# Fitting an antibody to a charged face of antibiotic biosynthesis monooxygenase

This site on an antibiotic biosynthesis monooxygenase from Flavobacteriia mixes acidic and basic side chains with aromatic rings and exposed backbone, spread over helices, strands and loops. Covering such a surface strips water from polar groups, so a binder has to offer them new partners, and a charge that suits one target residue may repel its neighbour.

The target sequence is: MITRIVKLYFHPDKVQDFLDCFEDVKHKVNQFEGCRGMKLMRSETEVGLFFTYSQWDSESALENYRNSDTFKGLWSKIKPFFKEKSGAWTVADYYNGFNS

The starting antibody Fv is: VH: EVKLEESGGGLVQPGGSMKLSCATSGFTFKKYEMDWVRQSPEKGLEWVAEIYSKERFRATYYAESVKGRFTISRDDSKRRVYLQMNTLRAEDTGIYYCTGSRQDIGGLEYWGQGTLVTVSA VL: DVVMTQTPLSLPVSLGNQASISCRSSQSLLAVDGNNLLHWYLQKPGQSPKLLIYKGSKRFSGVPDRFSGSGSGTDFTLKISRVEAEDLGVYFCSQSLQFPITFGSGTKLEIK

Predicted starting complex, target first:
Amino acid sequence: MITRIVKLYFHPDKVQDFLDCFEDVKHKVNQFEGCRGMKLMRSETEVGLFFTYSQWDSESALENYRNSDTFKGLWSKIKPFFKEKSGAWTVADYYNGFNS
Amino acid sequence: EVKLEESGGGLVQPGGSMKLSCATSGFTFKKYEMDWVRQSPEKGLEWVAEIYSKERFRATYYAESVKGRFTISRDDSKRRVYLQMNTLRAEDTGIYYCTGSRQDIGGLEYWGQGTLVTVSA
Amino acid sequence: DVVMTQTPLSLPVSLGNQASISCRSSQSLLAVDGNNLLHWYLQKPGQSPKLLIYKGSKRFSGVPDRFSGSGSGTDFTLKISRVEAEDLGVYFCSQSLQFPITFGSGTKLEIK
């Protein structure tokens, strides 16, 4: 299992456009084969700053999503909205102190 | 040792096409964003295109002056980056550098020696 | 697009003296993570550019400590404490905060 974190930083006047795009695809991403879930987080203080946190069965599952029409369609629509270049990291737990 | 070597440049007429290639070695290519930057006496250094690493979905970005005419691509297994240039114009003349960056540095870390592209009637 | 303005365009200097090059951006280069995405390059005669300073003030691997970068936001400075003959060439600043990546017009450092 792998964890994927993506930083998205949009111009303030493009935030609603992003959220509309996200609403169209969020369930498709959650239900994508090999996805264990995805959540969108937004900064409480910095308008336009968002992160996605997602978990995938494997690097192959994430790669299949990257090559999908779902991802390509979303990314092509949102990349004009960026105020700063996006960031992305694939990580694994070193320690997990969260209770279920 | 880090090495980037551009090839495929030369003389071409306006409206023509050309494909540049960049062979790389000596660094973890799959972790790098790869760029083409060109240099001319009239415009100095001008960024042309970037392709993101696999980790950043191999997203592509283009300068407005080349959008729709140029296509950047990469082959991670061969550690190569390419620039397909179509509908070439006189203002595309310059030395084309292959270069690259990482998220933790941000700047263009390694540069090749460049390949000259001349677009002339 | 972020416009990068360098001054001076030509900087004659005696060997051993300090050199100082200015770079201004049309927008703040301070990213949300607190880094200034401003970088300095040297292009020696007949060579391609090489990275000197990244993120405003950090020296790239192998760059001598006589090179230093400072500044934040829109105003940045590259200093060379004791200019050597190998430092001659054209210095460029660049920003990588937004696409398109943009460069200054260059500052030619030359012997006086």
């Amino acid at each position: 299992m792998i964890t994927r974190i993506v930083k998205l930083y949009f111009h303030p006047d493009k935030v609603q456009d992003f959220l509309d795009c996200f609403e169209d695809v969020k369930h498709k991403v959650n239900q994508f084969e090999g996805c264990r879930g995805m959540k969108l987080m937004r900064s409480e203080t910095e308008v336009g700053l968002f992160f996605t946190y997602s978990q995938w069965d494997s690097e192959s599952a994430l790669e299949n999503y990257r090559n999908s029409d779902t991802f390509k369609g979303l990314w092509s629509k949102i990349k004009p909205f960026f105020k700063e270049k996006s960031g992305a990291w694939t990580v694994a737990d070193y320690y997990n102190g969260f209770n279920s | 040792e880090v090495k980037l070597e551009e090839s495929g440049g030369g003389l071409v007429q306006p409206g023509g096409s050309m494909k540049l290639s960049c062979a790389t070695s000596g660094f973890t290519f799959k972790k790098y964003e790869m760029d083409w930057v060109r240099q001319s006496p009239e415009k100095g250094l001008e960024w042309v295109a970037e392709i993101y690493s696999k980790e950043r979905f191999r997203a592509t970005y283009y300068a407005e002056s080349v959008k729709g005419r140029f296509t950047i691509s990469r082959d991670d297994s061969k550690r190569r980056v390419y620039l397909q240039m179509n509908t070439l114009r006189a203002e595309d003349t310059g030395i084309y550098y292959c270069t690259g960056s990482r998220q933790d540095i941000g700047g263009l870390e390694y540069w090749g020696q460049g390949t000259l592209v001349t677009v002339s009637a | 697009d972020v416009v990068m303005t360098q001054t001076p365009l030509s900087l004659p200097v005696s060997l051993g003296n300090q050199a100082s090059i200015s770079c201004r951006s049309s927008q703040s280069l301070l990213a949300v993570d607190g880094n200034n995405l401003l970088h300095w390059y040297l292009q020696k005669p007949g060579q391609s550019p090489k990275l000197l300073i990244y993120k405003g003030s950090k020296r790239f691997s192998g760059v001598p400590d006589r090179f230093s970068g400072s500044g934040s936001g829109t105003d940045f400075t590259l200093k060379i404490s004791r200019v050597e003959a190998e430092d001659l060439g054209v210095y460029f600043c660049s920003q990588s905060l937004q696409f398109p990546i943009t460069f200054g017009s260059g500052t030619k450092l030359e012997i006086k």

All structures and binding changes here are computed predictions, not experimental observations. Antibody residues carry H: or L: for the heavy or light chain, target residues have no prefix, and numbering runs sequentially along each chain instead of following an antibody scheme. Each mutant is made from the template, meaning the best design so far.

In the starting model, CDR-H2 reaches R4, the helical residues E63, R66 and F71, and the backbone of S86 and T90. CDR-H3 meets A88 and W89. The light chain gathers around the loop residues E84 and K85, and K85 also forms a salt bridge with H:E50.

## CDR-L3 and the loop around K85

The first mutant, L:L97E, is predicted to bind worse. The leucine lies against E84 while its backbone hydrogen-bonds to that of K85. The glutamate version cannot be placed reliably on the target, so its contacts are unknown, but a carboxylate beside E84 would plausibly trade packing for repulsion. The template keeps its leucine.

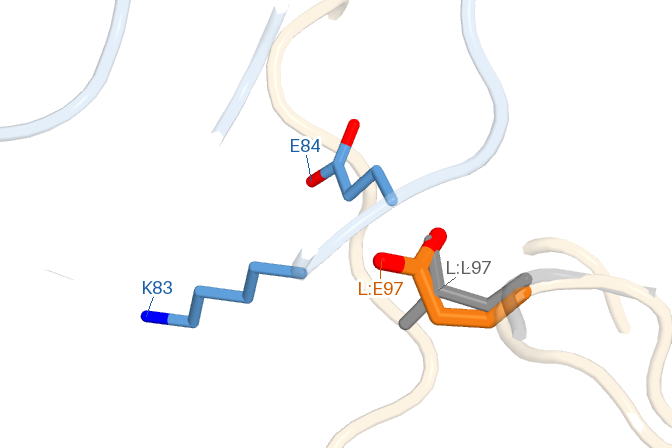
L:L97E is overlaid on the earlier pose near K83 and E84, with the old side chain in gray, the new one in orange and target residues in blue. Throughout, dashed lines are the polar contacts of just the one model drawn; the discussion ignores those that don't recur across predictions.

H:E33D + L:Q98P leaves predicted binding about where it was. Neither acid at H:33 holds a lasting contact with the target, and proline at L:98 only grazes K83, as glutamine does. Little changes at the interface, and neither mutation is kept.

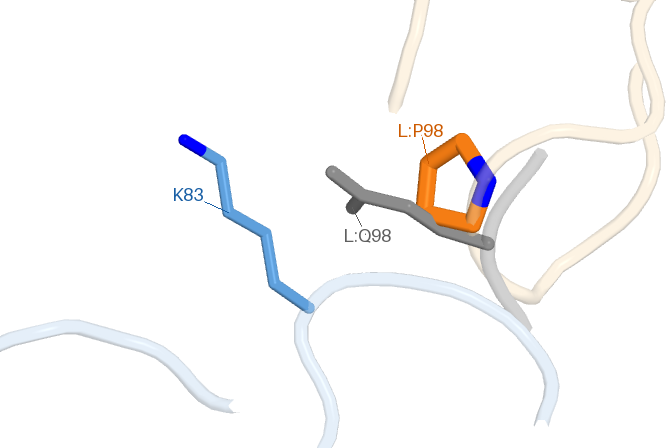
L:Q98P is shown beside K83.

The pair H:A59N + L:L97T is predicted to diminish binding. In the template, the alanine just reaches W75 and the leucine rests on E84; the mutant gives no dependable complex to compare. A shorter, β-branched threonine may cover E84 poorly, or a polar asparagine may sit badly beside the indole of W75. The two effects cannot be separated, and both mutations are dropped.

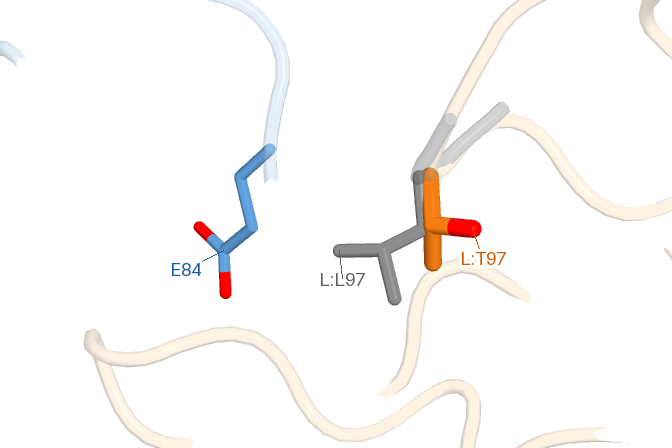
L:L97T is shown with E84.

With L:S96W, predicted binding is essentially unchanged. Serine scarcely reaches K85, whereas tryptophan lies against it, and H:Y52 now does too. The added contact brings no evident return, for reasons the contacts do not reveal, so the starting design remains the template.

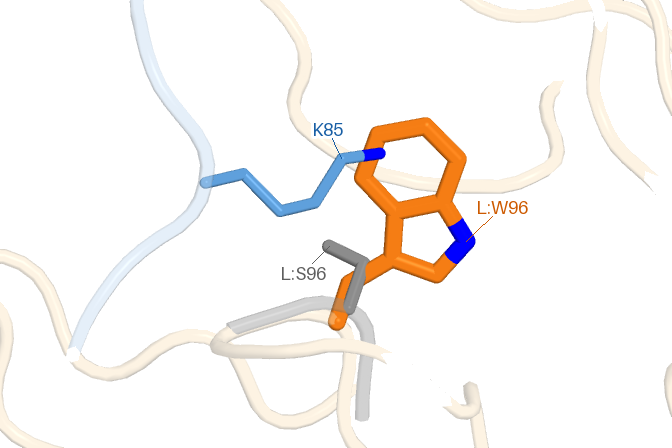
L:S96W is shown next to K85.

## CDR-H2, the helical surface and the neighbouring strands

H:K54R + H:F57D is predicted to boost binding. The phenylalanine sits against R4, R66 and F71, leaving a neutral ring between positive charges. Aspartate forms salt bridges with both arginines and still nestles against R66 and F71. At H:54, a lysine that only skims E63 and R66 becomes an arginine paired with E59, although its charge lies close to that of R66.

Better charge matching is the likely explanation, but this mutant alone cannot divide the credit. Both mutations enter the template.

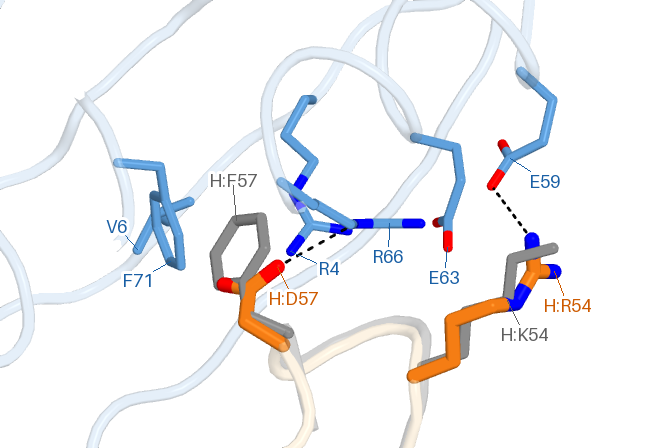
H:F57D and H:K54R are shown among R4, E59, E63, R66 and F71.

H:E55S + L:L97F is predicted to bind far worse. H:E55 hydrogen-bonds to R4 through its own backbone and also bonds to the backbone of T90, while L:L97 holds its place on E84 and K85. No trustworthy pose emerges for the mutant. Serine may be too short to reach T90, and a rigid ring may not fit where leucine does. Every mutant that replaces L:L97 has fared badly so far, though either mutation could be responsible here. Neither is retained.

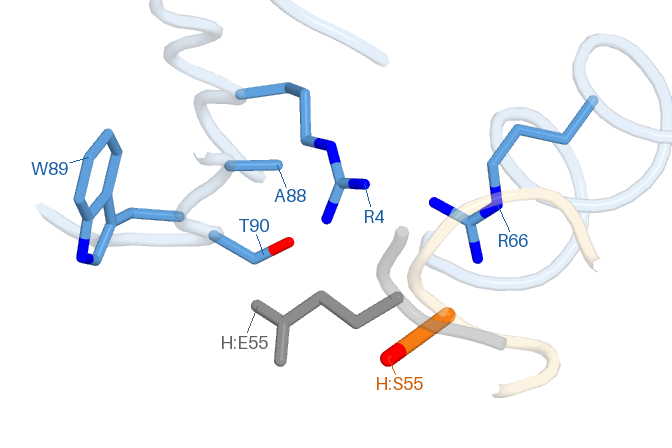
H:E55S is shown with R4, R66, A88, W89 and T90.

H:Q103S + L:V32T is predicted to diminish binding. Shortening H:Q103 removes its hydrogen bond to the A88 backbone and leaves no stable contact in its place. Threonine at L:32 keeps valine's contacts with Y9 and E84 and adds a hydrogen bond to E84, but loses the packing against E46 and L49. The new bond apparently fails to make up for one or both losses, and the template stands.

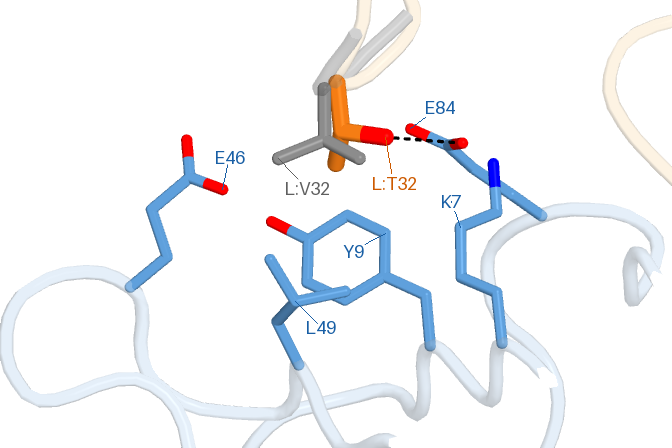
L:V32T is shown among K7, Y9, E46, L49 and E84.

H:E55D makes no appreciable difference to predicted binding. The shorter acid keeps the backbone hydrogen bond to R4 and loses the bond to T90, while the backbone of H:R54 gains one to R66. The T90 bond therefore seems dispensable here, or else is compensated. Glutamate stays.

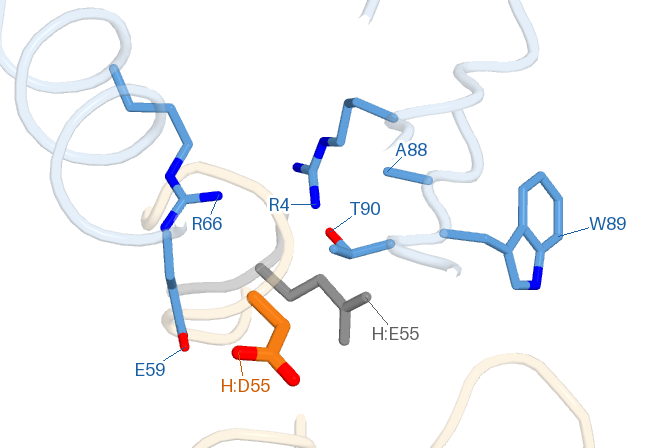
H:E55D is shown with R4, E59, R66 and the stretch from A88 to T90.

## Both chains around E84, K85 and S86

The single mutant L:F99H is predicted to bind better. Either ring lies against K85, and the only contact gained is elsewhere, between the H:R54 backbone and R66. That bond also appears with H:E55D without a net benefit, so the contacts do not readily explain the gain. A smaller, more polar ring may simply suit these charged surroundings. L:H99 joins the template.

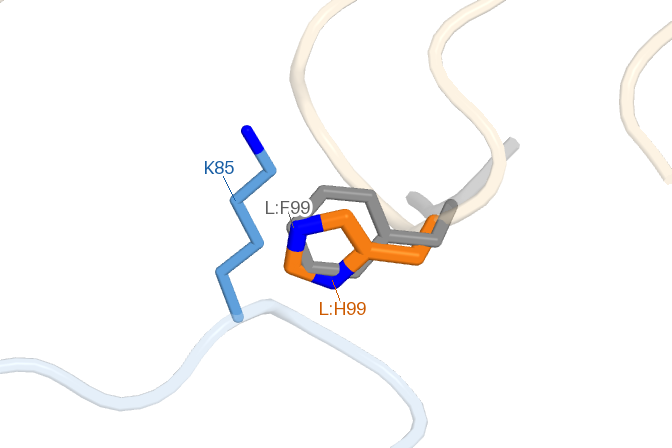
L:F99H is shown beside K85.

Combining H:Y52L + H:E55D is predicted to diminish binding. Tyrosine lightly touches K85 and S86, and leucine loses even that. In this template H:E55 rests on W89 as well as bonding to T90, and aspartate gives up both, retaining only its backbone bond to R4. A hydrogen bond between H:Y61 and W75 also disappears.

Since H:E55D alone is neutral in the earlier template, suspicion falls on H:Y52L, but the glutamate now has more to lose. Both mutations are discarded.

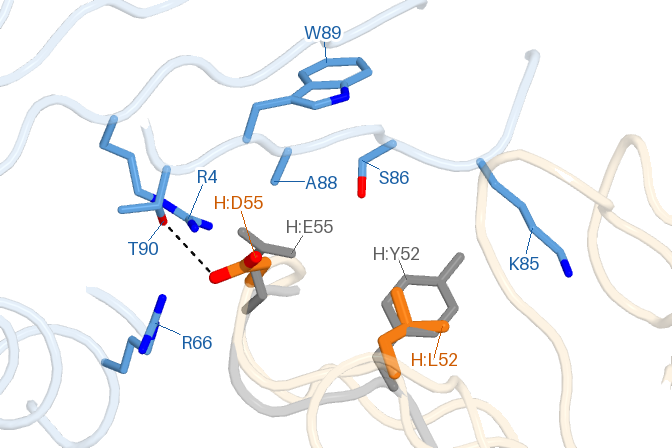
H:E55D and H:Y52L are shown with R4, K85, S86, W89 and T90.

L:L30N is predicted to bind about as well as the template. Both side chains make only glancing contact with E84. The bond between H:Y61 and W75 is lost here too, at no apparent cost, which argues against it as the main cause of the previous result. Leucine is kept.

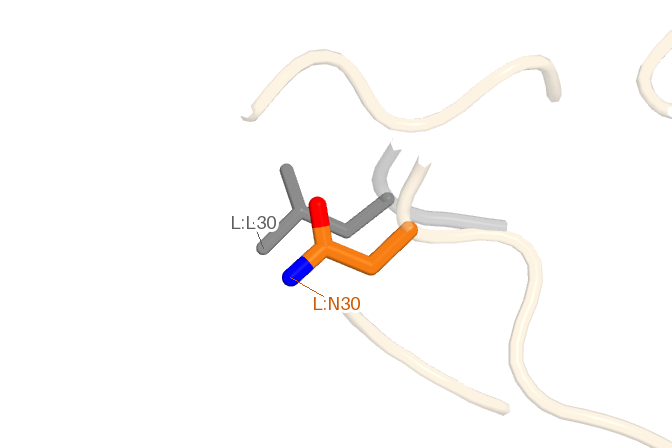
L:L30N is shown with no target residue near enough to draw.

## The heavy chain and the helical surface

H:A59V + L:L37Q is predicted to boost binding greatly. Alanine at H:59 contacts only W75, whereas valine fits against F71, W75 and K79. Its extra methyl groups plausibly fill a nonpolar space bounded by the aromatic rings and the aliphatic stem of the lysine. The gain comes even though the bond from H:Y61 to W75 is again absent.

Neither residue at L:37 has a persistent target contact, so valine is the likelier source, although an indirect effect of the glutamine cannot be excluded. Both are carried forward.

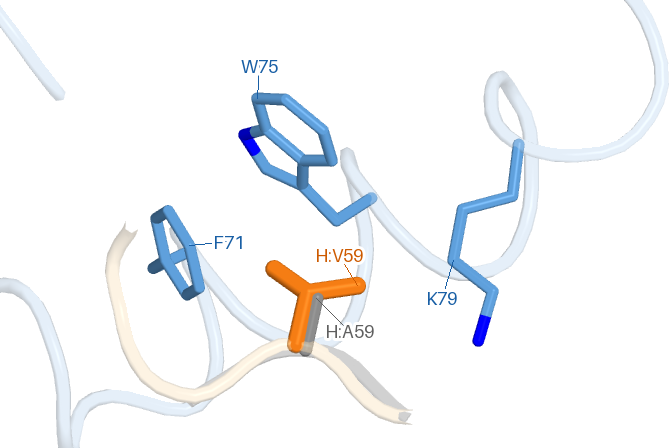
H:A59V is shown with F71, W75 and K79.

The reversion H:R54K has little effect on predicted binding. Lysine loses some packing against E59 but keeps the salt bridge, along with the packing and backbone hydrogen bond at R66, whose like charge remains close. Either cation seems to serve, which points to H:F57D as the main contributor when those two positions changed together. The template retains arginine.

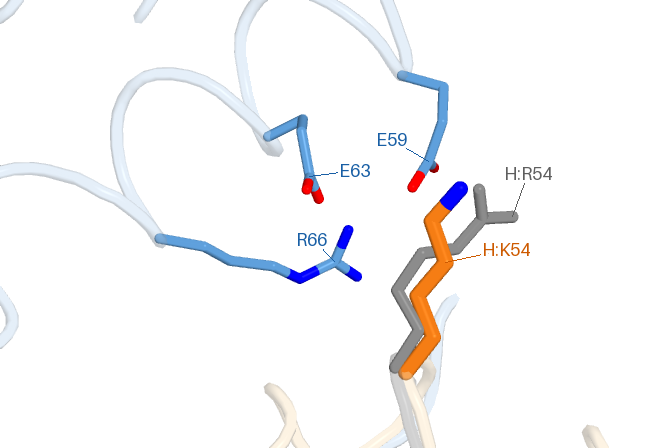
H:R54K is shown near E59, E63 and R66.

Predicted binding holds steady with H:K30S. Neither lysine nor serine at this CDR-H1 position engages the target consistently, so removing the charge breaks no pairing across the interface. The mutation is not adopted.

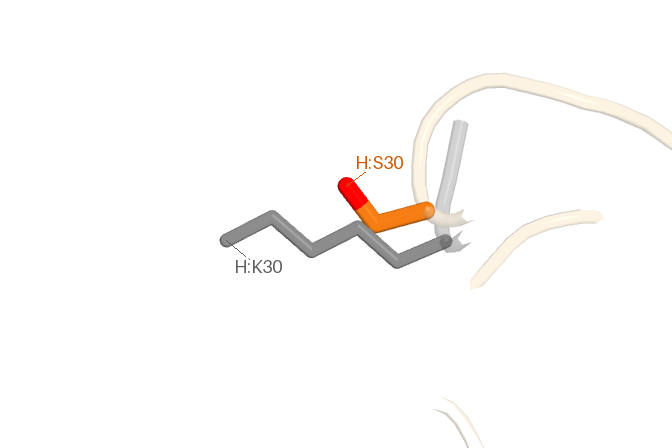
H:K30S is shown without target residues, none being close enough to draw.

## CDR-L1 and the stretch from E84 to A88

H:R54K + L:A31S is predicted to bind much like the template. Lysine reproduces arginine's contacts with E59 and R66, and serine turns alanine's faint touch on E84 into a hydrogen bond. Such a bond may gain little because the hydroxyl and carboxylate must each give up water to form it. The template is unchanged.

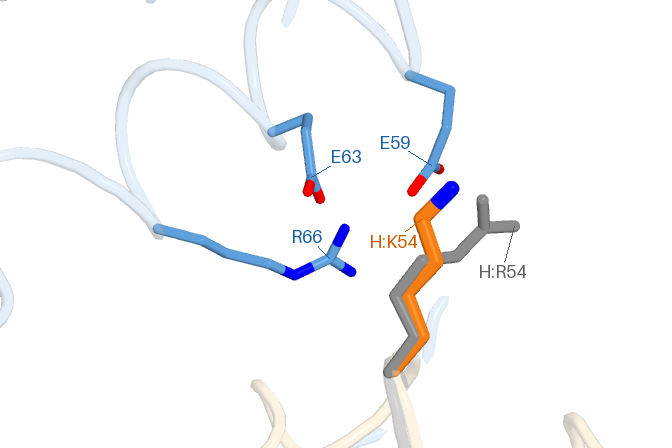
H:R54K is drawn with E59, E63 and R66 around it.

For L:A31S + L:V32Y, the prediction is again no real change. Serine bonds to E84 as before. Tyrosine preserves valine's backbone bond to E84 and its packing against Y9 and L49, while exchanging packing on E46 and E84 for contact with K7. There is evidently room for a larger residue, but no advantage, and neither mutation is taken up.

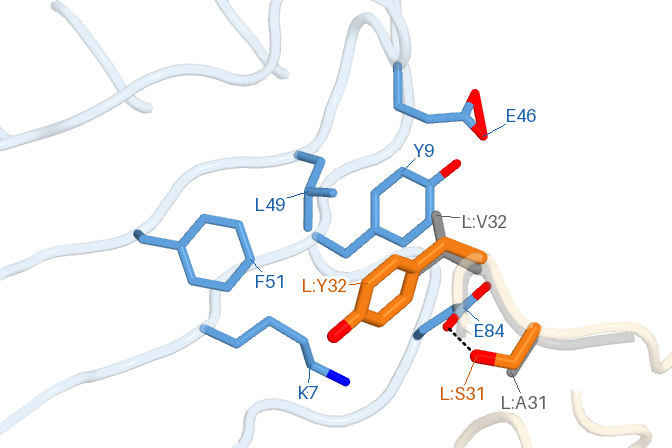
L:V32Y and L:A31S are shown among K7, Y9, E46, L49, F51 and E84.

H:E50R + H:R56I is predicted to bind much worse. In the template, H:E50 pairs with K85, and H:R56 hydrogen-bonds to the S86 backbone while lying against A88. The mutant has no reliable modelled arrangement. Arginine at H:50 would presumably repel K85, and an isoleucine side chain cannot donate a hydrogen bond. Either could account for the loss, and both are rejected.

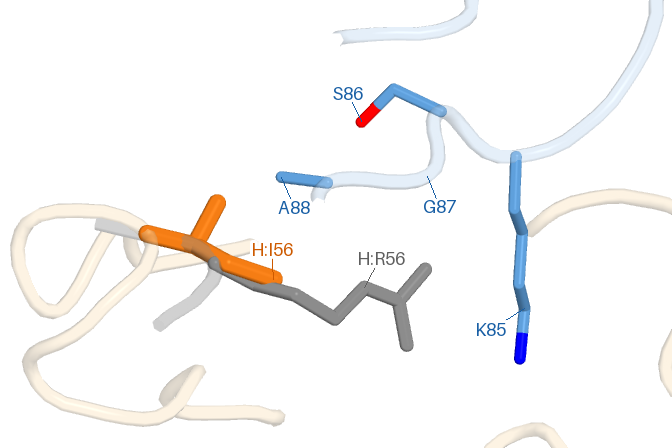
H:R56I is superimposed on the earlier pose beside K85, S86, G87 and A88.

## The whole interface

The best design carries H:K54R + H:F57D + H:A59V + L:L37Q + L:F99H. It is predicted to bind far better than the starting antibody, and its interface is modelled with confidence.

Its sequence is: VH: EVKLEESGGGLVQPGGSMKLSCATSGFTFKKYEMDWVRQSPEKGLEWVAEIYSRERDRVTYYAESVKGRFTISRDDSKRRVYLQMNTLRAEDTGIYYCTGSRQDIGGLEYWGQGTLVTVSA VL: DVVMTQTPLSLPVSLGNQASISCRSSQSLLAVDGNNQLHWYLQKPGQSPKLLIYKGSKRFSGVPDRFSGSGSGTDFTLKISRVEAEDLGVYFCSQSLQHPITFGSGTKLEIK

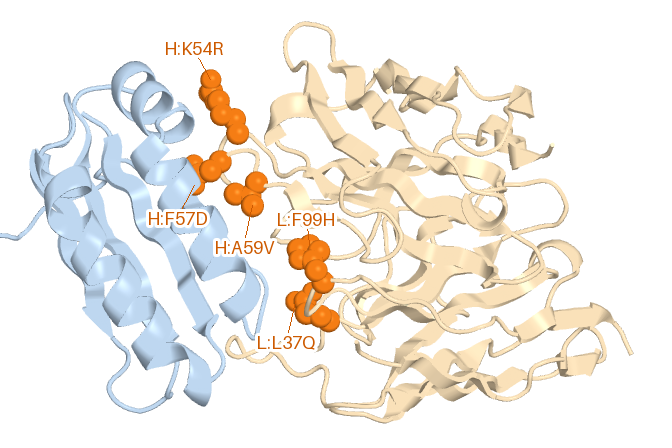
The final complex is shown with the target in pale blue, the antibody in pale orange and the side chains that differ from the start as orange spheres.

The predictions favor a CDR-H2 that matches the target patch by patch. That means a short acid at H:57 between R4 and R66, and a compact hydrophobic residue such as valine at H:59 against F71, W75 and K79, although each arrives with a companion mutation. Arginine or lysine at H:54 can pair with E59, and glutamate is the safer choice at H:55, where it reaches W89 and T90. H:R58 pairs with E63, and H:T60 and H:Y61 meet K79, but these positions are untested.

Along the stretch from E84 to W89, the models favor leucine at L:97 and histidine over phenylalanine at L:99. On the evidence of paired mutations, they also favor keeping an acid at H:50 for K85, tyrosine at H:52, and the long polar side chains of H:R56 and H:Q103 for the target backbone. At L:32, valine or tyrosine can cover Y9 and L49.

The changes to avoid are those that set an acid against E84 or a base against K85, or that replace L:L97. Extra hydrogen bonds to E84, added bulk at L:96 and substitutions at the outlying H:30 and H:33 bring no predicted benefit.